# Substitutions in a minibinder against a nucleotidyl transferase domain protein

The target was a polymerase nucleotidyl transferase domain-containing protein from the TACK group.

Target sequence: MELFRKATLLLRREGVLSIIFFGSRVIGKYKKDSDLDVLIIVRDEAKGLNFSESRIRFLKDTNIYLDTVIMTNTEFENNLALGTVLMGVSIAYCVTYDEINAYEKIENWSKEIRKYGAVLELPYGKFIVGRTIRKCKISFD

Starting binder sequence: MTEEEVRRAMIETMAEMSRKLREADIRYEPNIPYEDLTLEQAFEVFAAHYYLAITALAGPEYEDDVRRIRRIYRVLKPAVERLLEERARQ

Folding the sequences together gives this model.
């Protein structure tokens, strides 16, 4: 939880709409030096935001690599599951900053997937996901 | 990297991810053979495997595999992006 807070504070800035953690640290099965995976949703006009300084600072402070994925709000709203981070998010996510109600949008999408055997359909094939989804919502204000 | 090298690396790594994901009750059922996909479509399938793998393959038994898979993805993603950009300019 402290890592999520530290990362959130380093990543928040003008143009960031939501910060969503996923991966092994959300699952709770991780080693001390496991990467911290984060999806950052930004305004469309802020697609050029650079988080390199924040990632370097996080690494210096924690010795943990912050693996960032940046997605514009339009990309997120189009609900592009194929070939995107949303596949990983769909099975384990924790929202720590949210101006766009991303938590409920992801939850609604995840419910539809699970309704019929957790099938994630793509034009070229499908994933069948038999796992329980982990989710949380935390505010660091 | 050439397109052929990128596709080969994606196929090999995806096969490993697919085997591991099945241990976690996640499997992929193709409608179109992977080799018949465009580079962009092939990468989309590969990336979907990747993000499911780094999330679902949690625990010490998968740590080395996941670390290696992350390194491969970090090399292949920019390589695919460069190849797609080159195609778009033509």
């Amino acid at each position: 939880m402290e890592l999520f807070r530290k990362a959130t504070l380093l990543l928040r800035r003008e143009g960031v709409l939501s910060i969503i953690f996923f991966g092994s640290r959300v699952i709770g099965k991780y080693k001390k030096d496991s990467d911290l995976d984060v999806l950052i949703i930004v305004r469309d006009e802020a697609k050029g935001l650079n988080f390199s300084e924040s990632r370097i600072r996080f690494l210096k402070d924690t010795n943990i690599y912050l693996d960032t994925v940046i997605m514009t709000n339009t990309e997120f709203e189009n609900n592009l599951a194929l070939g995107t981070v949303l596949m990983g998010v769909s099975i384990a996510y924790c929202v720590t900053y949210d101006e766009i109600n991303a938590y409920e949008k992801i939850e609604n999408w995840s419910k539809e997937i699970r309704k019929y055997g957790a099938v994630l359909e793509l034009p070229y094939g499908k994933f069948i996901v038999g796992r329980t989804i982990r989710k949380c919502k935390i505010s660091f204000d | 990297m050439t397109e052929e090298e990128v596709r080969r690396a994606m196929i090999e790594t995806m096969a490993e991810m697919s085997r591991k994901l099945r241990e976690a009750d996640i499997r992929y059922e193709p409608n179109i053979p992977y080799e018949d996909l465009t580079l962009e479509q092939a990468f989309e399938v590969f990336a979907a495997h990747y993000y499911l793998a780094i999330t679902a393959l949690a625990g010490p038994e998968y740590e080395d595999d996941v670390r290696r898979i992350r390194r491969i993805y970090r090399v292949l993603k920019p390589a695919v992006e460069r190849l797609l950009e080159e195609r778009a300019r033509q």

All structures and binding outcomes came from computational prediction, and none was measured.

(1) The first candidate carried I26V, shortening a binder loop residue that rested on target Val129. Predicted binding showed no clear shift, and the starting sequence remained the working design. Valine still reached Val129, suggesting that a smaller hydrophobic side chain sufficed, although binder Gly59 lost its backbone hydrogen bond to target Lys29.

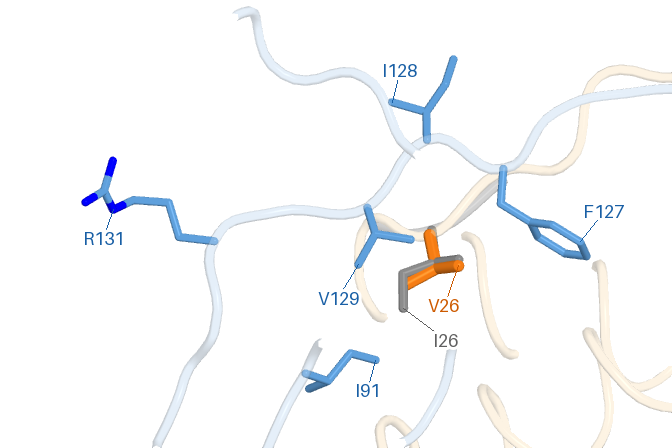
I26V, with the old side chain in gray, the new one in orange, and target residues including Phe127, Ile128 and Val129 in blue. Each close-up shows one of several predicted models, with close polar atoms joined by dashes; the text follows the consensus of the predictions, so the two can differ.

(2) N31Y replaced a loop asparagine that lay against target Tyr124 and Gly125 and shared a backbone hydrogen bond with Tyr124. The predicted effect on binding was favorable, and the candidate became the working design. Tyrosine kept those contacts, hydrogen-bonded to target Glu121 and packed against both Glu121 and Lys126. Its ring probably covered more surface while carrying a hydroxyl within reach of the carboxylate.

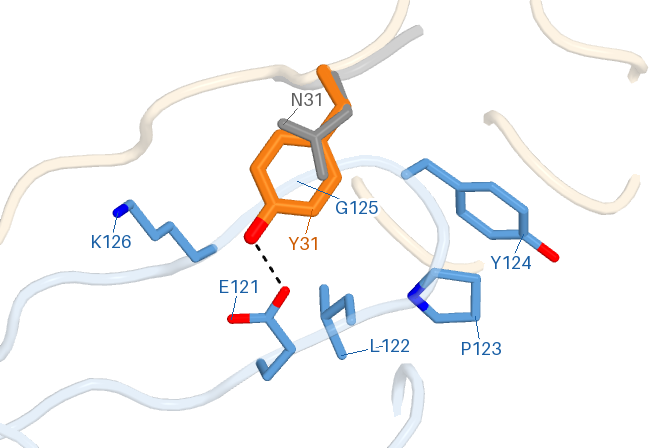
N31Y with target residues Glu121 through Lys126.

(3) Q41E placed a negative charge in helix 2, where glutamine had touched target Tyr124. The variant was predicted to lose much of its affinity and was dropped. Glutamate made no lasting contact, and binder Ile26 and Tyr28 lost interactions despite some new packing further along helix 2. The cost of stripping water from a charge beside the aromatic ring may have been responsible.

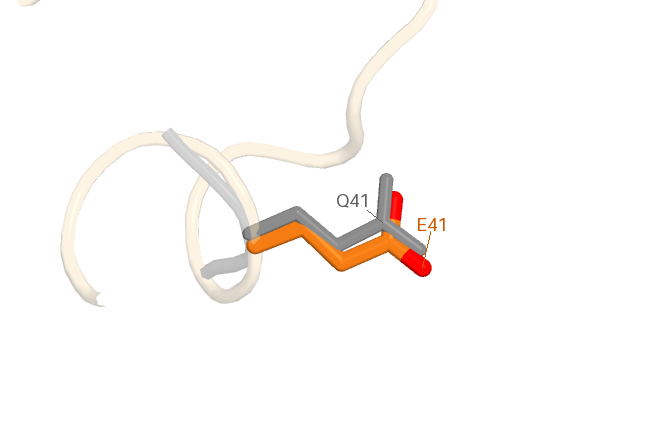
Q41E, with the earlier binder superimposed on the new pose and no target residue near enough to draw.

(4) A47Q and H49M were made together in helix 2, where alanine had contacted target Gly83 and histidine target Phe127. The resulting binder was expected to grip more firmly, and both substitutions were carried forward. Binder Gln47 had no stable partner, Met49 stayed on Phe127, and binder Ile32 gained packing against target Tyr124. Flexible, nonpolar methionine may have suited the phenyl ring better, but neither substitution was tested alone.

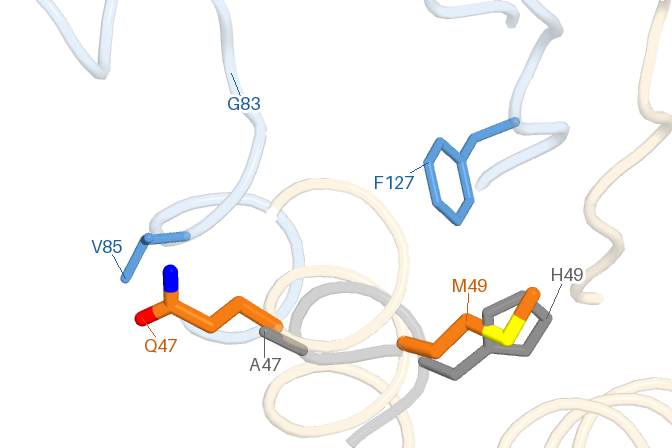
A47Q and H49M with target Gly83, Val85 and Phe127.

(5) Q41Y exchanged the glutamine beside target Tyr124 for an aromatic residue. Predicted binding moved sharply downward, so glutamine stayed. Tyrosine still touched Tyr124, but binder Glu44 lost its hydrogen bond to that residue and binder Val45 its packing there. The larger ring apparently disturbed its neighbors, at a position that had also rejected a negative charge.

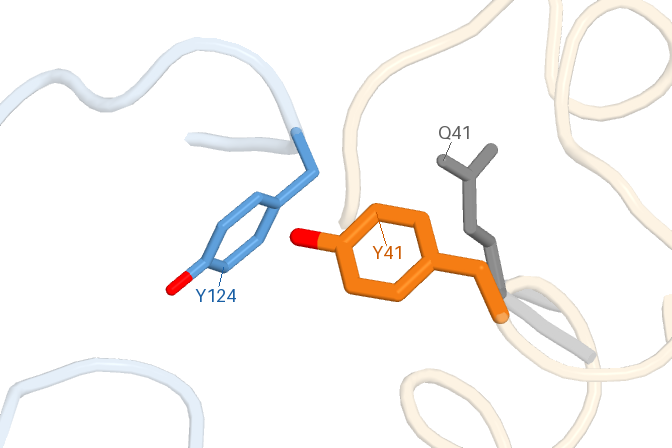
Q41Y with target Tyr124, the earlier binder superimposed on the new pose.

(6) L52W enlarged a helix 2 leucine seated against target Met87, Ile91 and Phe127. The computed effect on binding was strongly detrimental, and the substitution was discarded. Tryptophan additionally reached target Gly88 and Val129, while binder Thr55 separated from target Ile91. The indole was probably too bulky for this hydrophobic patch, despite touching more of it.

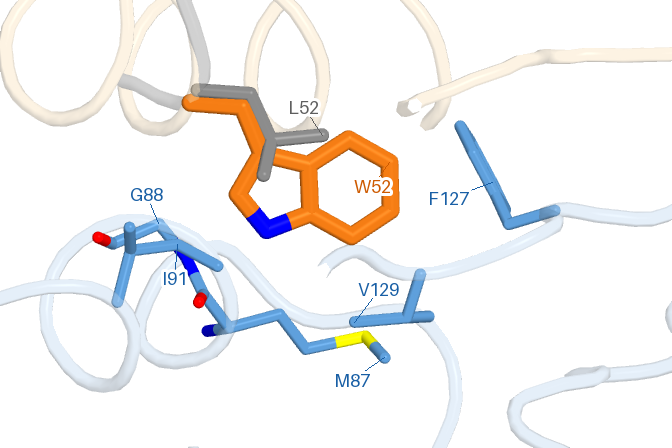
L52W with target Met87, Gly88, Ile91, Phe127 and Val129.

(7) R74L replaced a helix 3 arginine that formed salt bridges with target Asp35 and Asp67. A large loss of affinity was predicted, and arginine was retained. Leucine found no persistent contact, presumably because it lacked both the reach and the positive charge to engage this acidic patch.

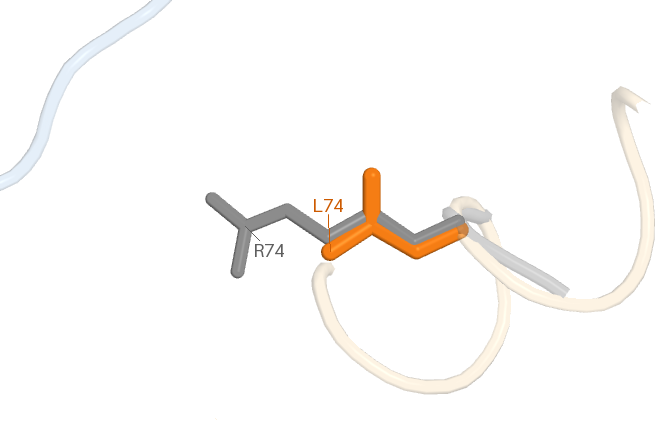
R74L, with the earlier binder overlaid on the new pose and no target residue within drawing range.

(8) Q47V changed a helix 2 glutamine that had no stable target partner. The modelled grip was about as firm as that of the working design, which stayed unchanged. Valine picked up a contact with target Thr84, but this apparently added little.

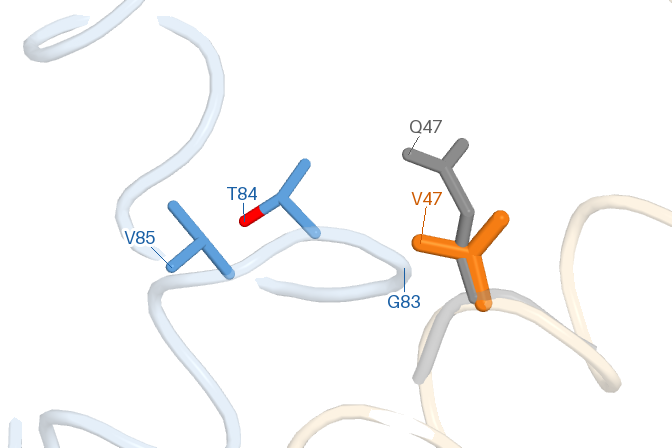
Q47V with target Gly83, Thr84 and Val85.

(9) E29K reversed a charge in the binder's strand, where glutamate had packed against target Lys126 and Ile128 and joined Lys126 through a salt bridge and a backbone hydrogen bond. Predicted binding fell steeply, and the candidate was set aside. Only the packing against Lys126 survived. Replacing a charge pair with like charges probably loosened the strand pairing as well.

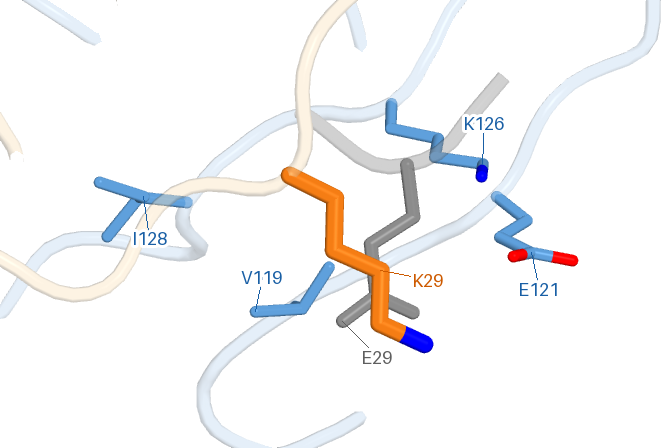
E29K with target Val119, Glu121, Lys126 and Ile128.

(10) Y31M and R70H were combined. The loop tyrosine had contacted target Glu121 and Pro123 through Lys126, and the helix 3 arginine had formed salt bridges with target Asp35, Asp37 and Asp67. The predicted effect on binding was severely unfavorable, and neither was kept. Methionine held only Tyr124 and Gly125, histidine had no steady partner, and binder Arg74 lost its bridge to Asp35. Either the reduced loop coverage or the lost charge pairing could have accounted for the decline.

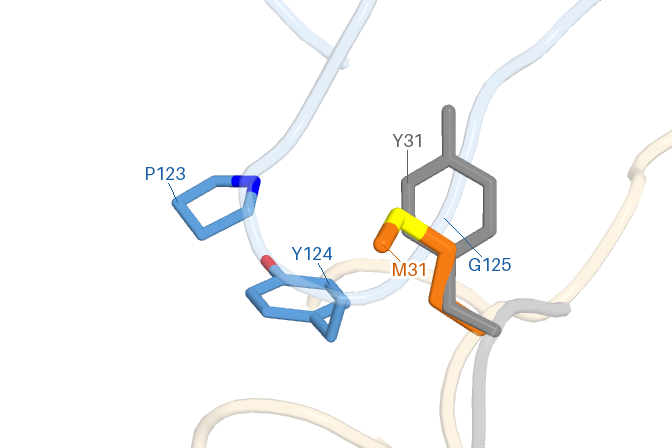
Y31M with target Pro123, Tyr124 and Gly125, the earlier binder overlaid on the new pose.

(11) Y28D and T55Q altered the strand and helix 2. Tyrosine had hydrogen-bonded to the backbone of target Tyr124 and lain along Gly125 through Phe127, while threonine had touched target Gly23, Gly88 and Ile91. The variant was expected to lose affinity heavily and was rejected. It could not be placed reliably on the target, so no contacts were available to explain the result or assign it to either substitution.

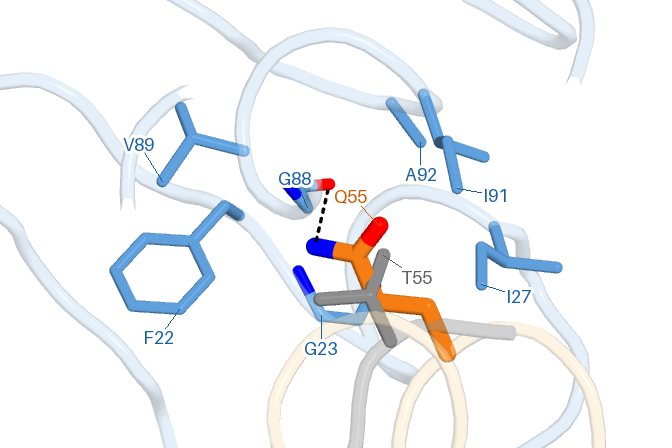
T55Q with target residues including Gly23, Gly88 and Ile91.

(12) A58L enlarged a loop alanine nestled against target Ser24, Ile27 and Lys29. This binder was predicted to grip far less firmly, and alanine stayed. Leucine touched the same residues, and binder Gly59 lost its backbone hydrogen bond to Lys29. Crowding was a plausible cause, since that bond had also disappeared in candidate 1 without evident cost.

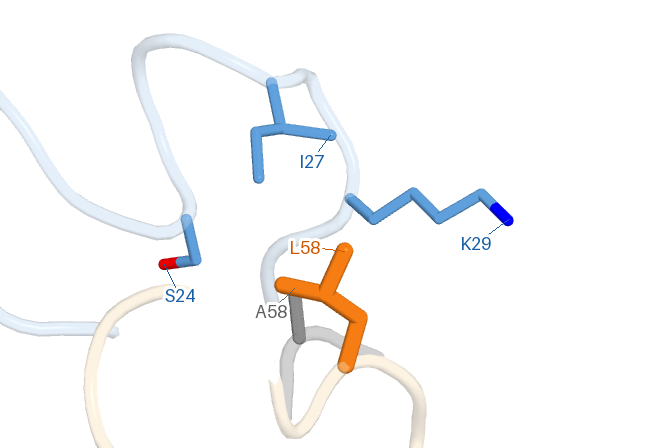
A58L with target Ser24, Ile27 and Lys29.

(13) A48G removed a helix 2 methyl group that had rested on target Phe127. Predicted binding moved upward, and the substitution joined the working design. Glycine only grazed target Gly83, Met87 and Phe127, and binder Gly59 lost its backbone bond, but binder Glu44 now reached target Leu82 and binder Leu52 reached target Val129. Although glycine usually destabilizes helices, here it may have let the helix settle closer to the target.

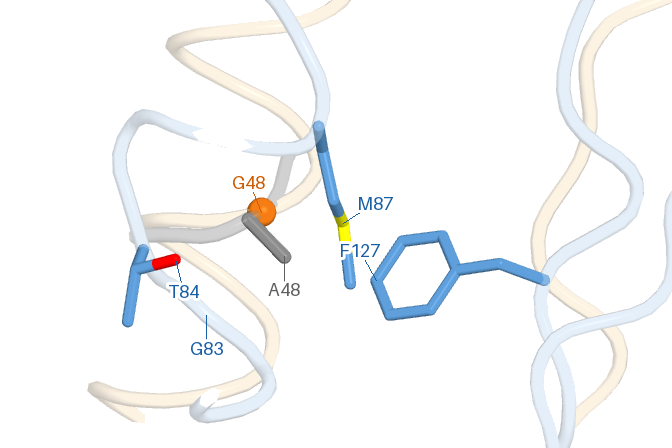
A48G with target Gly83, Thr84, Met87 and Phe127.

(14) L52Y replaced the helix 2 leucine, which now contacted target Met87, Phe127 and Val129. The modelled effect on binding was detrimental, so leucine remained. Tyrosine added target Gly88 and Ile91, but binder Ile26, Tyr31 and Glu44 each gave up some packing. As with tryptophan, a large aromatic group seemed to fit only at the expense of contacts elsewhere.

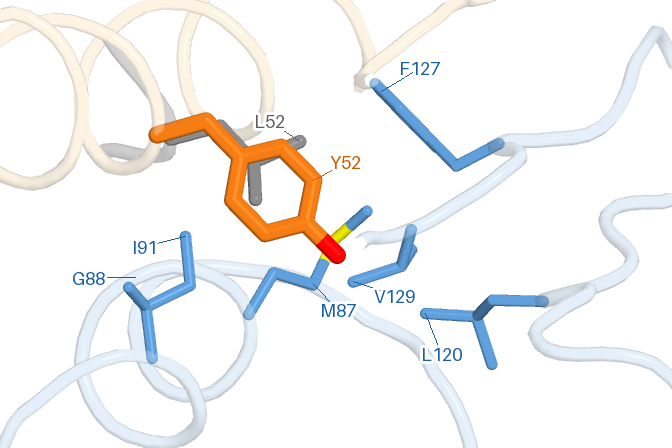
L52Y with target residues including Met87, Ile91, Phe127 and Val129.

(15) E29D shortened the strand glutamate that paired with target Lys126 and touched Ile128, preserving its charge. The variant's predicted affinity was much lower, and it was not adopted. No dependable bound arrangement emerged, leaving the cause uncertain. Together with E29K, the result suggested that length mattered as well as charge.

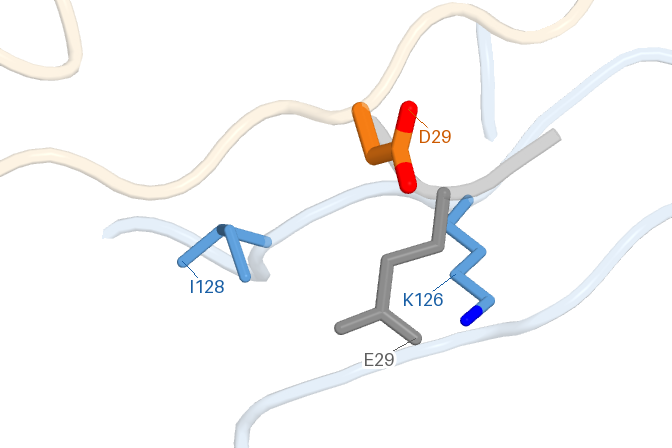
E29D with target Lys126 and Ile128.

(16) I32A and A58I changed two loop residues, an isoleucine lying on target Tyr124 and an alanine against target Ser24, Ile27 and Lys29. The computed grip was far weaker than that of the working design, and both were discarded. Binder Ala32 scarcely reached Tyr124, Ile58 kept Ile27 and Lys29 but lost Ser24, and binder Tyr31 left target Lys126. Lost hydrophobic cover and crowding like that inferred for A58L may both have contributed.

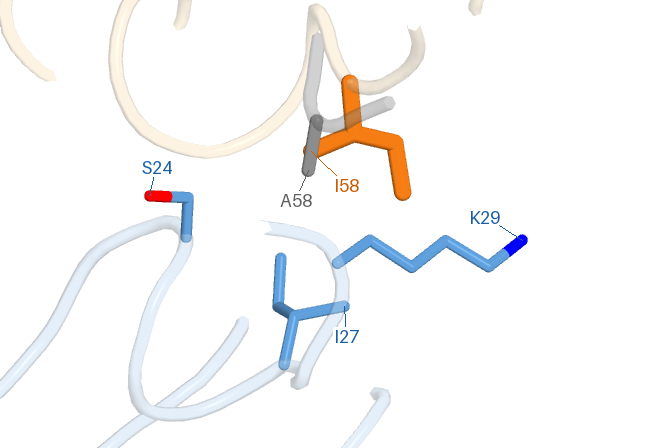
A58I with target Ser24, Ile27 and Lys29.

(17) E29D was paired with Y50W. The strand glutamate had engaged target Lys126 and Ile128, whereas the helix 2 tyrosine had only brushed target Asp67. Predicted binding dropped sharply, and neither substitution was retained. Aspartate made marginal contact with target Lys126 and Phe127, tryptophan had no consistent partner, and binder Ile26 and Tyr28 lost interactions. Because E29D alone had also fared badly, weakened strand pairing was the likely cause.

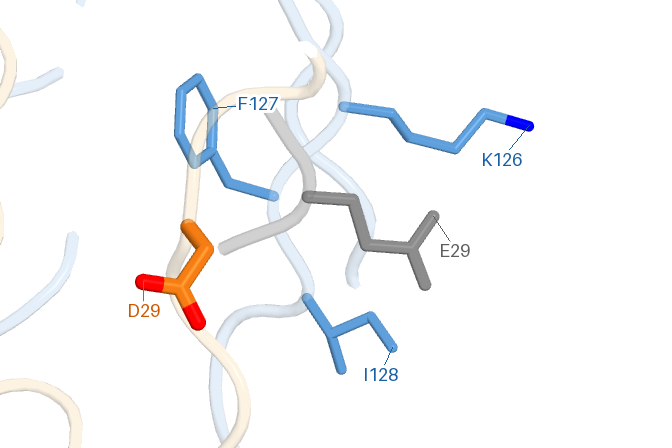
E29D with target Lys126, Phe127 and Ile128.

(18) R67L removed a helix 3 positive charge that sat near the similarly charged target Lys31. The predicted effect on binding was neutral, and the working design stood. Leucine made no sustained contact, suggesting that any repulsion it relieved had been minor.

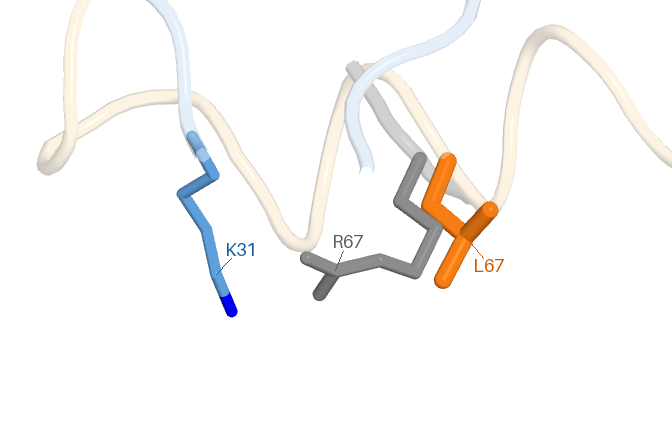
R67L with target Lys31.

(19) V45W enlarged a helix 2 valine that touched target Tyr124. The variant was predicted to lose a great deal of affinity and was not kept. Tryptophan spread across target Tyr124 through Phe127, while binder Tyr28 lost its hydrogen bond to the Tyr124 backbone and its packing against Gly125 and Lys126. The indole probably competed with Tyr28 for the same surface.

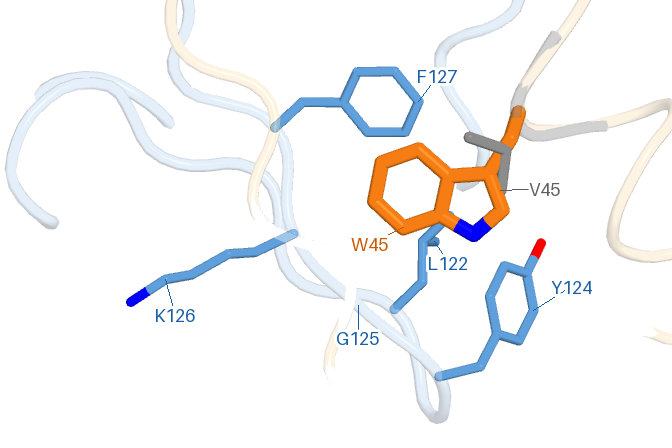
V45W with target Leu122 and Tyr124 through Phe127.

The best design overall was candidate 13, which carried N31Y, A47Q, A48G and H49M. It was predicted to bind far better than the starting design, with a confidently modelled interface.

Final binder sequence: MTEEEVRRAMIETMAEMSRKLREADIRYEPYIPYEDLTLEQAFEVFQGMYYLAITALAGPEYEDDVRRIRRIYRVLKPAVERLLEERARQ

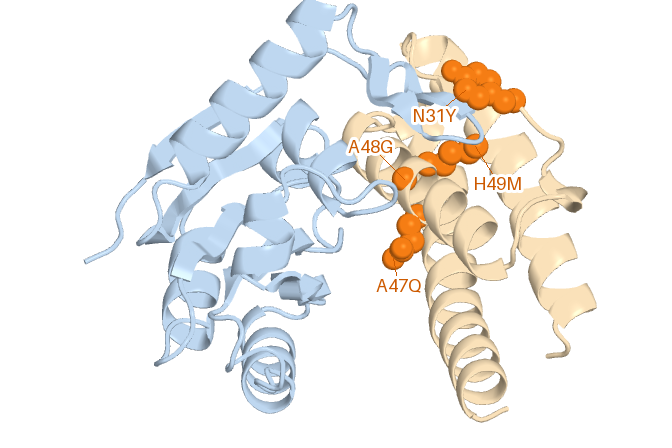
The final complex, with the target in pale blue, the binder in pale orange and the side chains that differ from the start as orange spheres.

The predictions favored a binder strand, Arg27 through Glu29, paired with target Lys126 through Ile128, with glutamate at position 29 supplying both charge and reach. Binder Tyr28 and Tyr31 covered the adjoining target loop, the latter reaching target Glu121, while binder Ile32, neutral Gln41, Glu44 and compact Val45 surrounded target Tyr124. Against the hydrophobic surface around target Met87 and Phe127, the preferred helix carried glycine at 48, methionine at 49 (tested only alongside Gln47) and leucine at 52. A small residue suited binder position 58, and long, positive side chains at 70 and 74 matched the patch formed by target Asp35, Asp37 and Asp67.

Binder positions 26, 47 and 67 tolerated the substitutions tried. The predictions disfavored shortening or reversing the charge of Glu29, removing charge opposite the acidic patch, placing an acid at 41, and adding bulk at 41, 45, 52 or 58, where larger side chains tended to cost the binder its existing contacts.